The surface covered by this antibody Fv is a largely helical face of a histidine kinase/HSP90-like ATPase domain-containing protein from Chroococcales, where nonpolar side chains lie among charged ones. All structures and binding changes described here come from computation, not from laboratory measurement.

The target sequence, which may be one domain of the protein: MPSEVLNSPSFPLQFHLQVRTELAALIPVLQWFESHGCPFLPESVLWQCKVALAEGFTNTVRYAHKNLPPTTPIDLELTFSSHSLEIKIWDQGQPFDLQAKLNSPQQDPVAPLEMESDRGLLLMRSLTDTLQYIRTGEGRNCLILQKSF

The starting Fv: VH: EVQLQESGPSLVKPSQTLSLTCSVTGDDIQLFAWSWIRKFPGNKLEYMGYIFLEELKNYHPSLKSRISITRDTSKNQYYLQLNSVTTEDTATYYCARRPNEYWGQGTSVTVSS VL: DIVLTQSPATLSVTPGDSVSLSCRASQSVGNYLHWYQQKSHESPRLLIKYVPYKVSGIPSRFSGSGSGTDFTLSINSVETEDFGMYFCQQGNFSSFTFGGGTKLEIK

This is the structural model for those sequences.
């Protein structure tokens, strides 16, 4: 057998965290992510996914849940396989067309540097292999980030 | 090949503001969290705080009223500002990439009349 | 405010000895505990992040264990380059604190 065997028992490994709708919860979310990702992910992938997770979570708190109580739960899911990671962020906000927002031409070439929400979406797209936003039939949306490694 | 280098004054008078710069090469400062940590005489370490993305900052509670950590992505630099210093702020100051795998060499700052 | 208490303050050993360094938290920190080494005239070096996970490139003789309030850094067969200061650090939601350190020195 090769001397570099994967250091996990069986894939996929799945983890779930639920937090409140508050920006302060991003710190424990990132610590939770790093503690589970540290043994499996190359360091560059770990950091790229942390940035993407941070931007996705921040968008949920500030925009998707803008008019919802802070007690509204945000559910996060991690799925590790031997060669990829999937992050899901569930929100209870109104749906928006993520693909339309990502494909919109810049209205002011300087404005993207000053518009923090647009910068976050562009970072998520540039740092992941797939980025999807799915409306479910139960009044929830799911942001899905996937990174192969 | 990630390198961090602290720069700033080595002597600051009490009640003034200490301002330090960390210059980063080998990484894009936007992609990581960046810390300031100090070591007092007697080998005590204090985690002063970090910045991750412009809006995500966390400071040690004892410093919260007088500390500011900021960044400039166009210069690939981040900064420490510590207001109203006293002799108790005499320390070696380090910048580091969180989770603190890469550190600068440290810069010694003395607060004295 | 979470206080980390490291013991012993100083540990004198001969190269080849195996040692354990203790870090105790005043309240539970889960597994959000980290270990650092600082040799004389050097910057600190991260050994273990989110106990028990070893940072890439750290020798196999180092290991971290524990959870909640009681944590241990173990060094099997101490080598001469291992002498120096060892710090634990907790990172939970409200604070980030270091322990007071353990000095590992040659007997």
């Amino acid at each position: 057998m090769p001397s570099e065997v994967l250091n996990s028992p069986s894939f996929p490994l799945q983890f779930h965290l639920q937090v409140r709708t508050e920006l302060a919860a991003l710190i424990p979310v990132l610590q939770w992510f790093e503690s589970h990702g540290c043994p499996f992910l190359p360091e560059s992938v770990l950091w790229q996914c942390k940035v993407a997770l941070a931007e996705g979570f921040t968008n949920t708190v500030r925009y998707a849940h803008k008019n919802l109580p802070p007690t509204t739960p945000i559910d996060l899911e991690l799925t590790f396989s031997s060669h990829s990671l999937e992050i899901k962020i569930w929100d209870q906000g109104q749906p928006f067309d993520l693909q339309a927002k990502l494909n919109s031409p810049q209205q002011d070439p300087v404005a993207p540097l000053e518009m923090e929400s647009d910068r976050g979406l562009l970072l998520m797209r540039s740092l992941t292999d797939t980025l999807q936003y799915i409306r479910t039939g139960e009044g929830r949306n799911c942001l899905i980030l996937q990174k192969s490694f | 090949e990630v390198q961090l280098q602290e720069s700033g004054p080595s002597l600051v008078k009490p009640s003034q503001t200490l301002s330090l710069t960390c210059s980063v090469t080998g990484d894009d400062i936007q992609l990581f969290a960046w810390s300031w940590i100090r070591k007092f005489p007697g080998n005590k370490l204090e985690y002063m705080g970090y910045i991750f993305l412009e809006e995500l900052k966390n400071y040690h509670p004892s410093l919260k009223s007088r500390i500011s950590i900021t960044r400039d992505t166009s210069k690939n630099q981040y900064y420490l500002q510590l207001n109203s210093v006293t002799t108790e702020d005499t320390a070696t100051y380090y910048c580091a990439r969180r989770p603190n795998e890469y550190w600068g060499q440290g810069t010694s700052v003395t607060v004295s009349s | 405010d979470i206080v980390l208490t490291q013991s012993p303050a100083t540990l004198s050993v001969t190269p080849g000895d195996s040692v354990s360094l203790s870090c105790r938290a005043s309240q539970s920190v889960g597994n959000y505990l980290h270990w650092y080494q600082q040799k004389s005239h050097e910057s600190p070096r991260l050994l273990i992040k989110y106990v028990p996970y070893k940072v890439s490139g750290i020798p196999s003789r180092f290991s971290g264990s524990g959870s909640g309030t009681d944590f241990t850094l173990s060094i099997n067969s101490v080598e001469t380059e291992d002498f120096g200061m060892y710090f634990c650090q907790q990172g939970n939601f409200s604070s980030f604190t270091f322990g007071g350190g353990t000095k590992l020195e040659i007997k």

Residues are numbered sequentially along each chain, without an antibody numbering scheme. At the outset, the heavy chain lies against target L26, L30, W47, V51, A54 and L127, while the light chain meets target P28, Q31, E34, C38 and P39. Each mutant is compared with its parent, the best design up to that point.

## Mutant 1: heavy-chain L56R

Heavy-chain L56, in CDR-H2, rests against target L26. With arginine in its place, the mutant scores far below the parent and is dropped. No reliable binding arrangement emerges, so the new contacts are unknown. A plausible inference is that a long, charged side chain is a poor partner for the target's leucine.

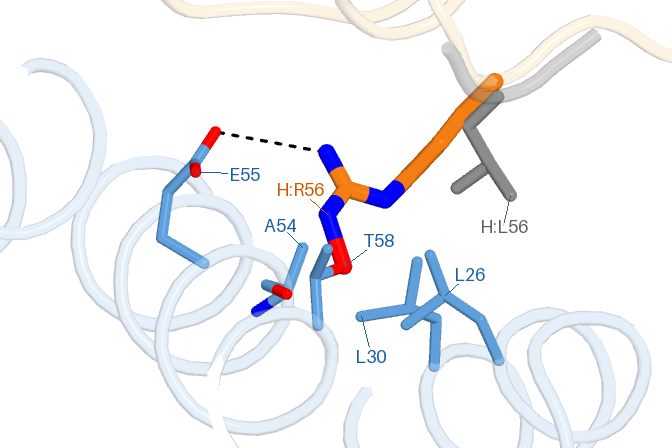
Heavy-chain L56R near target L26, L30, A54, E55 and T58, with the old side chain gray, the new one orange and target residues blue. Only one of the repeated predictions is pictured each time, with dashes for its possible hydrogen bonds; a bond that most other predictions lack is treated as absent in the text.

## Mutant 2: heavy-chain L53N

In the same loop, heavy-chain L53 leans on target E55. Changing it to asparagine is expected to hurt binding greatly, and the parent stays. The complex cannot be modelled with confidence. Asparagine is close to leucine in size but polar, which suggests that this position needs a nonpolar surface despite its acidic neighbor.

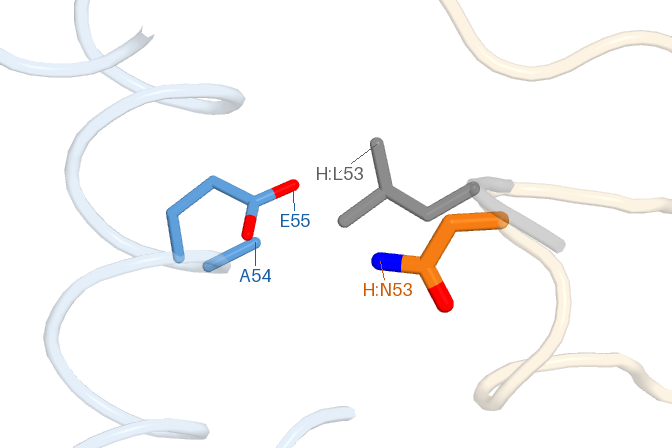
Heavy-chain L53N beside target A54 and E55.

## Mutant 3: heavy-chain R98I

Heavy-chain R98, in CDR-H3, forms a salt bridge with target E34 but also sits close to the positive charge of target K50. The isoleucine mutant scores above the parent and replaces it.

I98 only grazes target W47. Elsewhere, light-chain Y32 trades its packing against target Q31 for a hydrogen bond to that residue's backbone, and light-chain Y50 meets target C38. Relief of the repulsion from K50, and of the cost of shielding a charge from water, may outweigh the lost salt bridge.

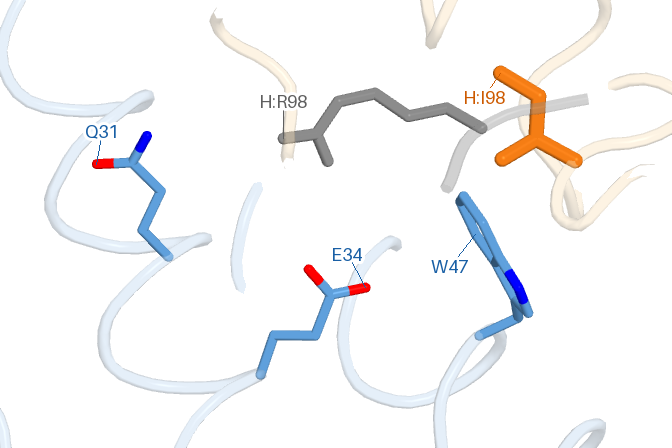
Heavy-chain R98I with target Q31, E34 and W47.

## Mutant 4: light-chain F93L

In the new parent, light-chain F93 of CDR-L3 nestles against target L30, W47 and K50. Leucine here is expected to hurt binding and is not kept. It retains only the contact with L30. Both residues are hydrophobic, so the likely difference is the reach and flat face of the aromatic ring.

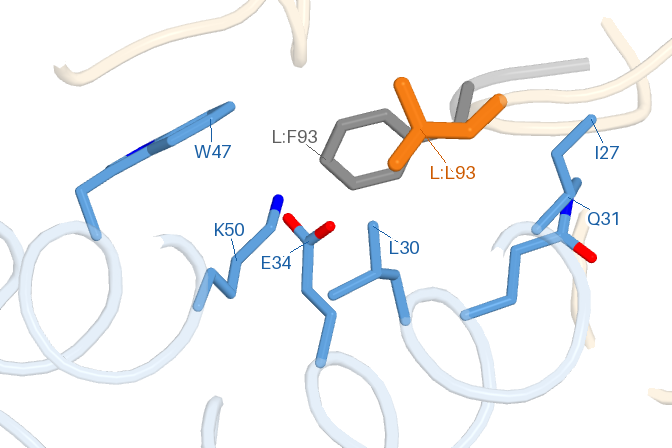
Light-chain F93L among target I27, L30, Q31, E34, W47 and K50.

## Mutant 5: heavy-chain A33G

The change to glycine removes the methyl group with which heavy-chain A33, in CDR-H1, touches target W47. The mutant scores about level with the parent, and alanine stays. G33 hardly meets W47, heavy-chain L53 leaves target E55, and light-chain Y32 gains packing against target S35. The methyl group appears to contribute little overall.

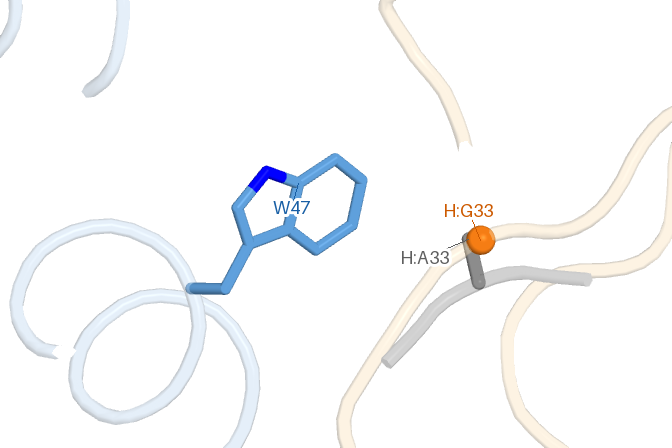
Heavy-chain A33G next to target W47.

## Mutant 6: heavy-chain F32Y + light-chain F93L

Heavy-chain F32 lies against target W47, and light-chain F93 against target L30, W47 and K50. Changed together, they give a mutant that scores below the parent and is set aside. Heavy-chain Y32 keeps the W47 contact, while light-chain L93 again reaches only L30. Since F93L is unfavorable alone, it could account for the result, leaving the tyrosine's own effect unclear.

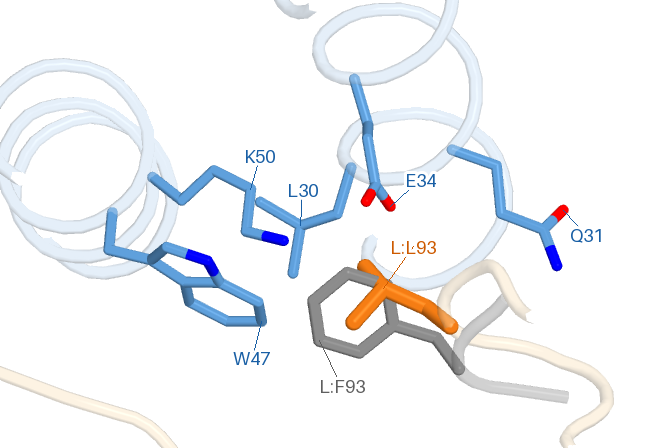
Light-chain F93L in mutant 6, with target L30, Q31, E34, W47 and K50.

## Mutant 7: light-chain Y32E + F93L

Light-chain Y32, in CDR-L1, hydrogen-bonds to the target backbone at Q31 and S35, while F93 contacts target L30, W47 and K50. This pair of changes is expected to hurt, so neither is adopted.

E32 loses the hydrogen bonds and merely brushes Q31, and L93 is left with L30. Heavy-chain L53 also parts from target E55. Glutamate may be a poor substitute for the tyrosine, but its effect cannot be separated from that of F93L.

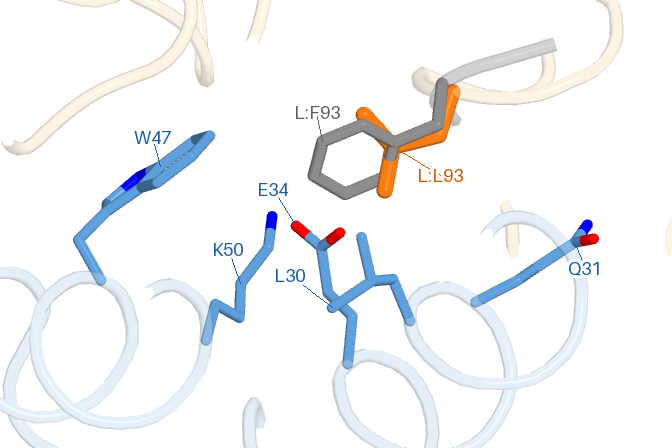
Light-chain F93L in mutant 7, with target L30, Q31, E34, W47 and K50.

## Mutant 8: heavy-chain F52Y + light-chain Y32K

Heavy-chain F52, in CDR-H2, sits among target L30, W47, K50 and V51, and light-chain Y32 bonds to the backbone of target Q31 and S35. The double mutant scores far below the parent, which is retained. There is no dependable model from which to read new contacts. A hydroxyl in a mostly nonpolar pocket could be responsible, as could the loss of the light-chain tyrosine, or both.

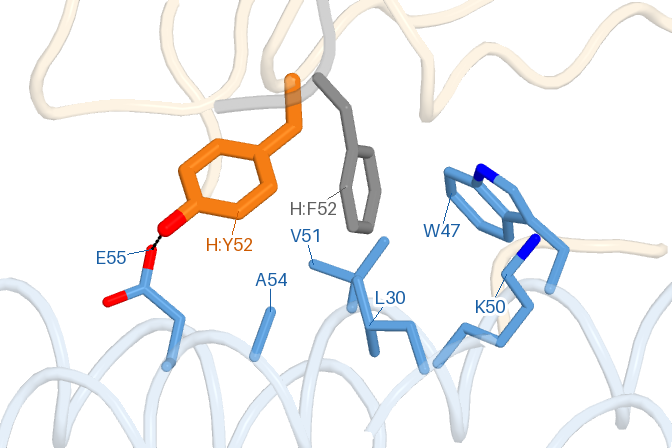
Heavy-chain F52Y with target L30, W47, K50, V51, A54 and E55.

## Mutant 9: light-chain N31K

Light-chain N31, in CDR-L1, has no persistent contact with the target. Lysine leaves predicted binding essentially unchanged and is not carried forward. It finds no lasting partner either, probably because the position lies outside the interface.

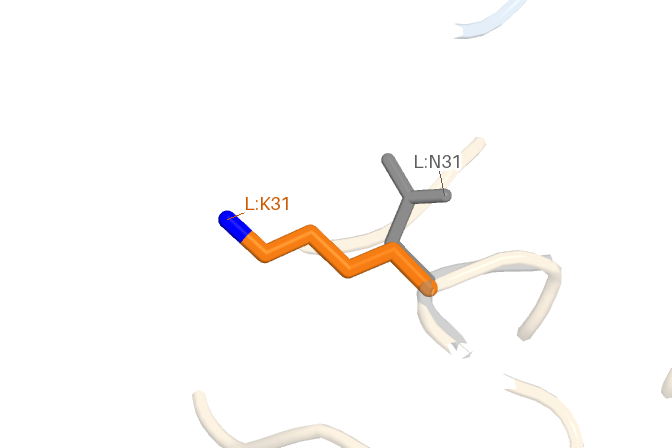
Light-chain N31K, with the old binder superimposed on the new pose and no target residue near enough to draw.

## Mutant 10: heavy-chain L31Y + F52L

Heavy-chain L31, in CDR-H1, touches target L127, and F52 contacts target L30, W47, K50 and V51. The combination scores below the parent and is discarded.

The binder shifts on the target. Y31 now meets V51 and L123, while L52 holds only L30. Heavy-chain A33 loses target W47, and heavy-chain L56 loses target I27. Extra bulk at position 31 and an underfilled pocket at position 52 may both contribute.

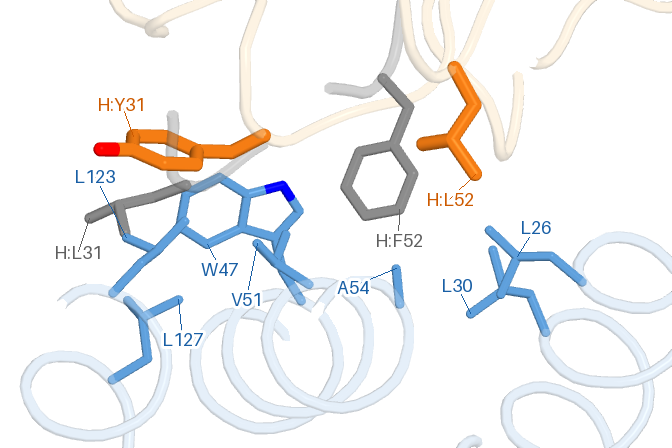
Heavy-chain L31Y + F52L with target L26, L30, W47, V51, A54, L123 and L127.

## Mutant 11: heavy-chain F32Y + L53V

Heavy-chain F32 contacts target W47, and heavy-chain L53 contacts target E55. Together these changes are expected to help, and the mutant becomes the parent.

Y32 stays on W47, while the shorter V53 settles against target A54. The gain comes even though heavy-chain E55 approaches the like charge of target E116. Valine against alanine is a reasonable nonpolar match, but neither change is tested alone, so the credit belongs to the pair.

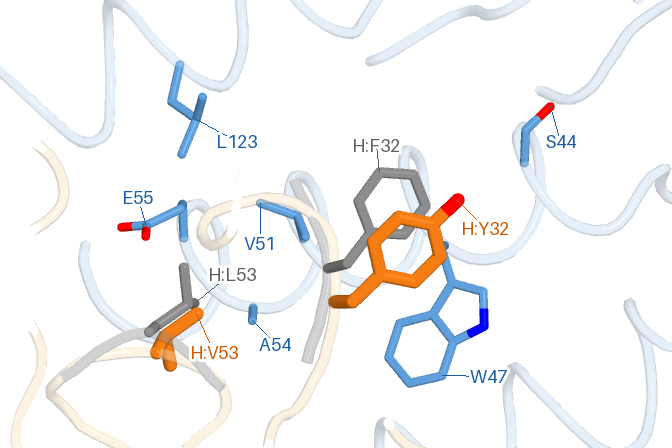
Heavy-chain F32Y + L53V with target S44, W47, V51, A54, E55 and L123.

## Mutant 12: heavy-chain L31F

Here phenylalanine replaces the heavy-chain leucine that touches target L127. The mutant scores below the parent, so L31 remains. F31 contacts target L123 as well as L127, and heavy-chain P99 meets target E43. These added contacts do not explain the decline. Together with mutant 10, the result hints that an aromatic ring fits awkwardly here.

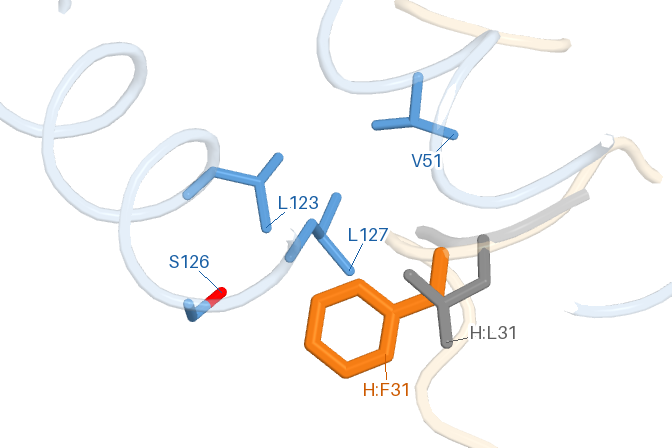
Heavy-chain L31F near target V51, L123, S126 and L127.

## Mutant 13: light-chain F93W

Light-chain F93 now lies against target I27, L30 and W47. Tryptophan is expected to help binding, and it is carried forward.

W93 preserves those contacts, extends to target E34 and forms a hydrogen bond with it. Neighboring light-chain S94 also comes to rest on target I27. The indole probably suits this site because it offers a broad face to the hydrophobic residues and an NH group to the glutamate.

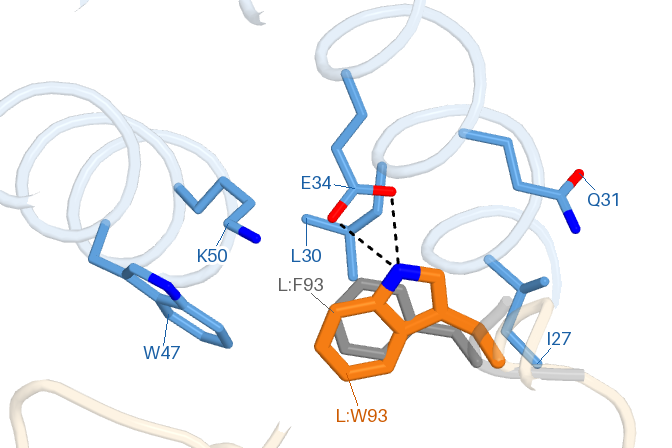
Light-chain F93W among target I27, L30, Q31, E34, W47 and K50.

## Mutant 14: heavy-chain V53F

Heavy-chain V53 touches target A54. The phenylalanine mutant scores roughly the same as the parent, and valine is kept. F53 reaches target L26 and T58 in addition to A54, but light-chain S94 loses target I27. Given the asparagine result, nonpolar character seems to matter more than size at this position.

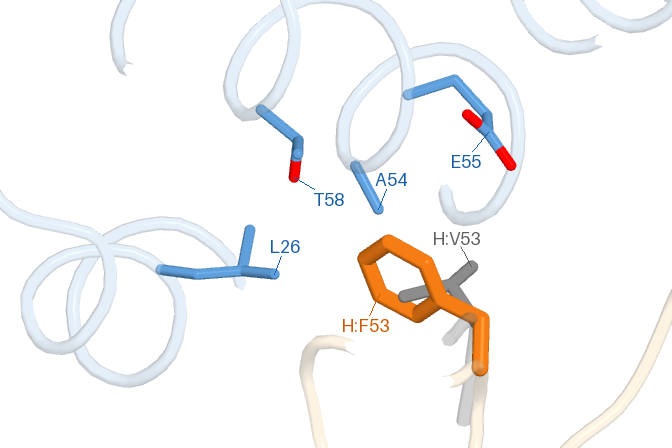
Heavy-chain V53F with target L26, A54, E55 and T58.

## Mutant 15: heavy-chain F52Y + E55F

Heavy-chain F52 occupies the pocket of target L30, W47, K50 and V51. Heavy-chain E55 rests on target T58 and R62 and forms a salt bridge with R62, although it is also near the acidic target E55 and E116. Changing both is expected to hurt severely, and the parent stands.

Y52 still meets L30, W47 and V51, and hydrogen-bonds to the backbone of K50 and V51. F55 contacts target L26 and T58, but the salt bridge is gone, and heavy-chain V53 leaves target A54. Both mutants containing F52Y fare very poorly, which casts suspicion on the hydroxyl without isolating its effect.

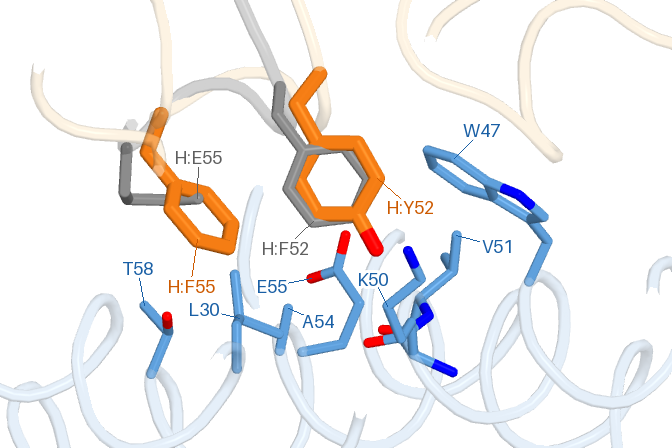
Heavy-chain F52Y + E55F with target L30, W47, K50, V51, A54, E55 and T58.

## Mutant 16: light-chain W93I

Light-chain W93 spans target I27, L30, E34 and W47, with a hydrogen bond to E34. With isoleucine, the mutant scores far below the parent and is rejected.

I93 touches only L30. The hydrogen bonds from light-chain Y32 to target E34 and from the light-chain N92 backbone to target Q31 also disappear. New contacts of heavy-chain Q30 with target L123 and heavy-chain P99 with target W47 do not compensate. As with leucine, an aliphatic side chain seems unable to bridge this site.

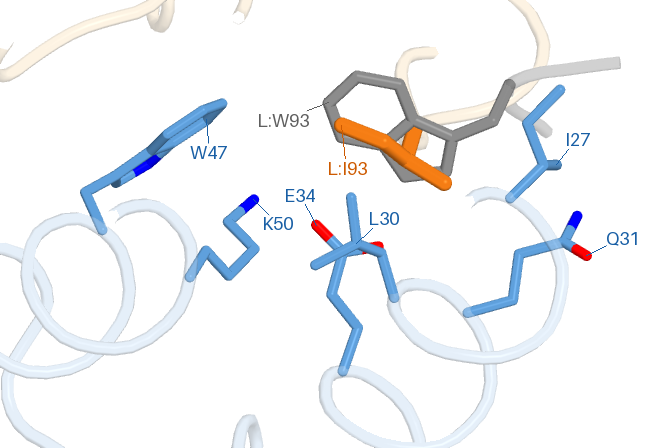
Light-chain W93I among target I27, L30, Q31, E34, W47 and K50.

## Mutant 17: heavy-chain I98M

In the current parent, heavy-chain I98 sits against target W47. Methionine is expected to make no real difference, and isoleucine stays. M98 makes the same contact, suggesting that either uncharged, hydrophobic side chain serves, whatever its branching.

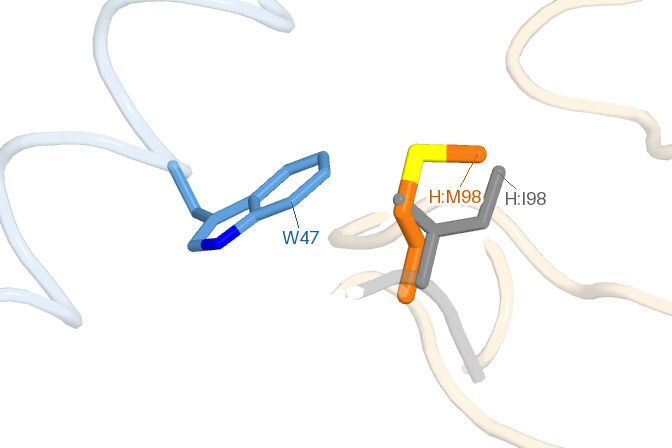
Heavy-chain I98M next to target W47.

## The resulting design

The best design is mutant 13, which carries heavy-chain F32Y + L53V + R98I and light-chain F93W. It scores far above the starting Fv, and its interface is predicted with confidence.

Its sequence: VH: EVQLQESGPSLVKPSQTLSLTCSVTGDDIQLYAWSWIRKFPGNKLEYMGYIFVEELKNYHPSLKSRISITRDTSKNQYYLQLNSVTTEDTATYYCARIPNEYWGQGTSVTVSS VL: DIVLTQSPATLSVTPGDSVSLSCRASQSVGNYLHWYQQKSHESPRLLIKYVPYKVSGIPSRFSGSGSGTDFTLSINSVETEDFGMYFCQQGNWSSFTFGGGTKLEIK

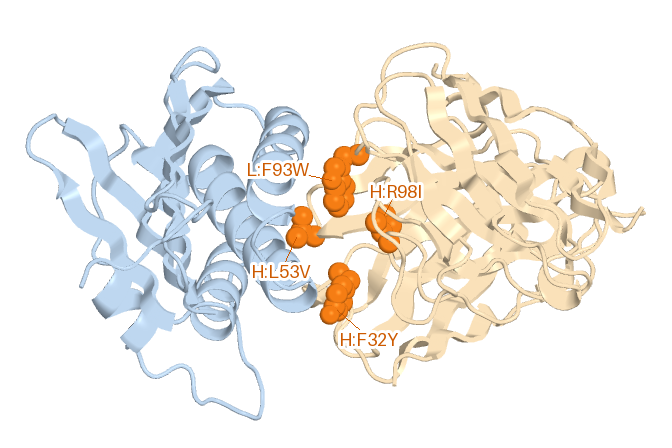
The whole final complex, with the target pale blue, the binder pale orange and side chains that differ from the start shown as orange spheres.

## What the target wants from a binder

The predictions favor hydrophobic coverage of the patch around target L30 and W47. Light-chain position 93 gives the clearest evidence: tryptophan, which also bonds to target E34, does better than phenylalanine, while leucine and isoleucine do poorly. Heavy-chain F52 covers the same patch and appears best left alone, although it is only ever changed alongside another residue. Heavy-chain Y32 and an uncharged isoleucine or methionine at heavy-chain 98 complete the packing around W47.

Toward target A54 and L26, the predictions favor nonpolar side chains, with valine or phenylalanine at heavy-chain 53 and leucine at heavy-chain 56. Leucine is also preferred at heavy-chain 31, against target L127. The best design retains the bonds from light-chain Y32 to target E34 and from heavy-chain E55 to target R62, though their individual worth is not established.

The choices to avoid, on this computed evidence, are asparagine at heavy-chain 53, arginine at heavy-chain 56 or 98, an aromatic ring at heavy-chain 31, an aliphatic residue at light-chain 93 and, less certainly, tyrosine at heavy-chain 52. On this surface, an extra contact or a salt bridge does not by itself ensure better predicted binding.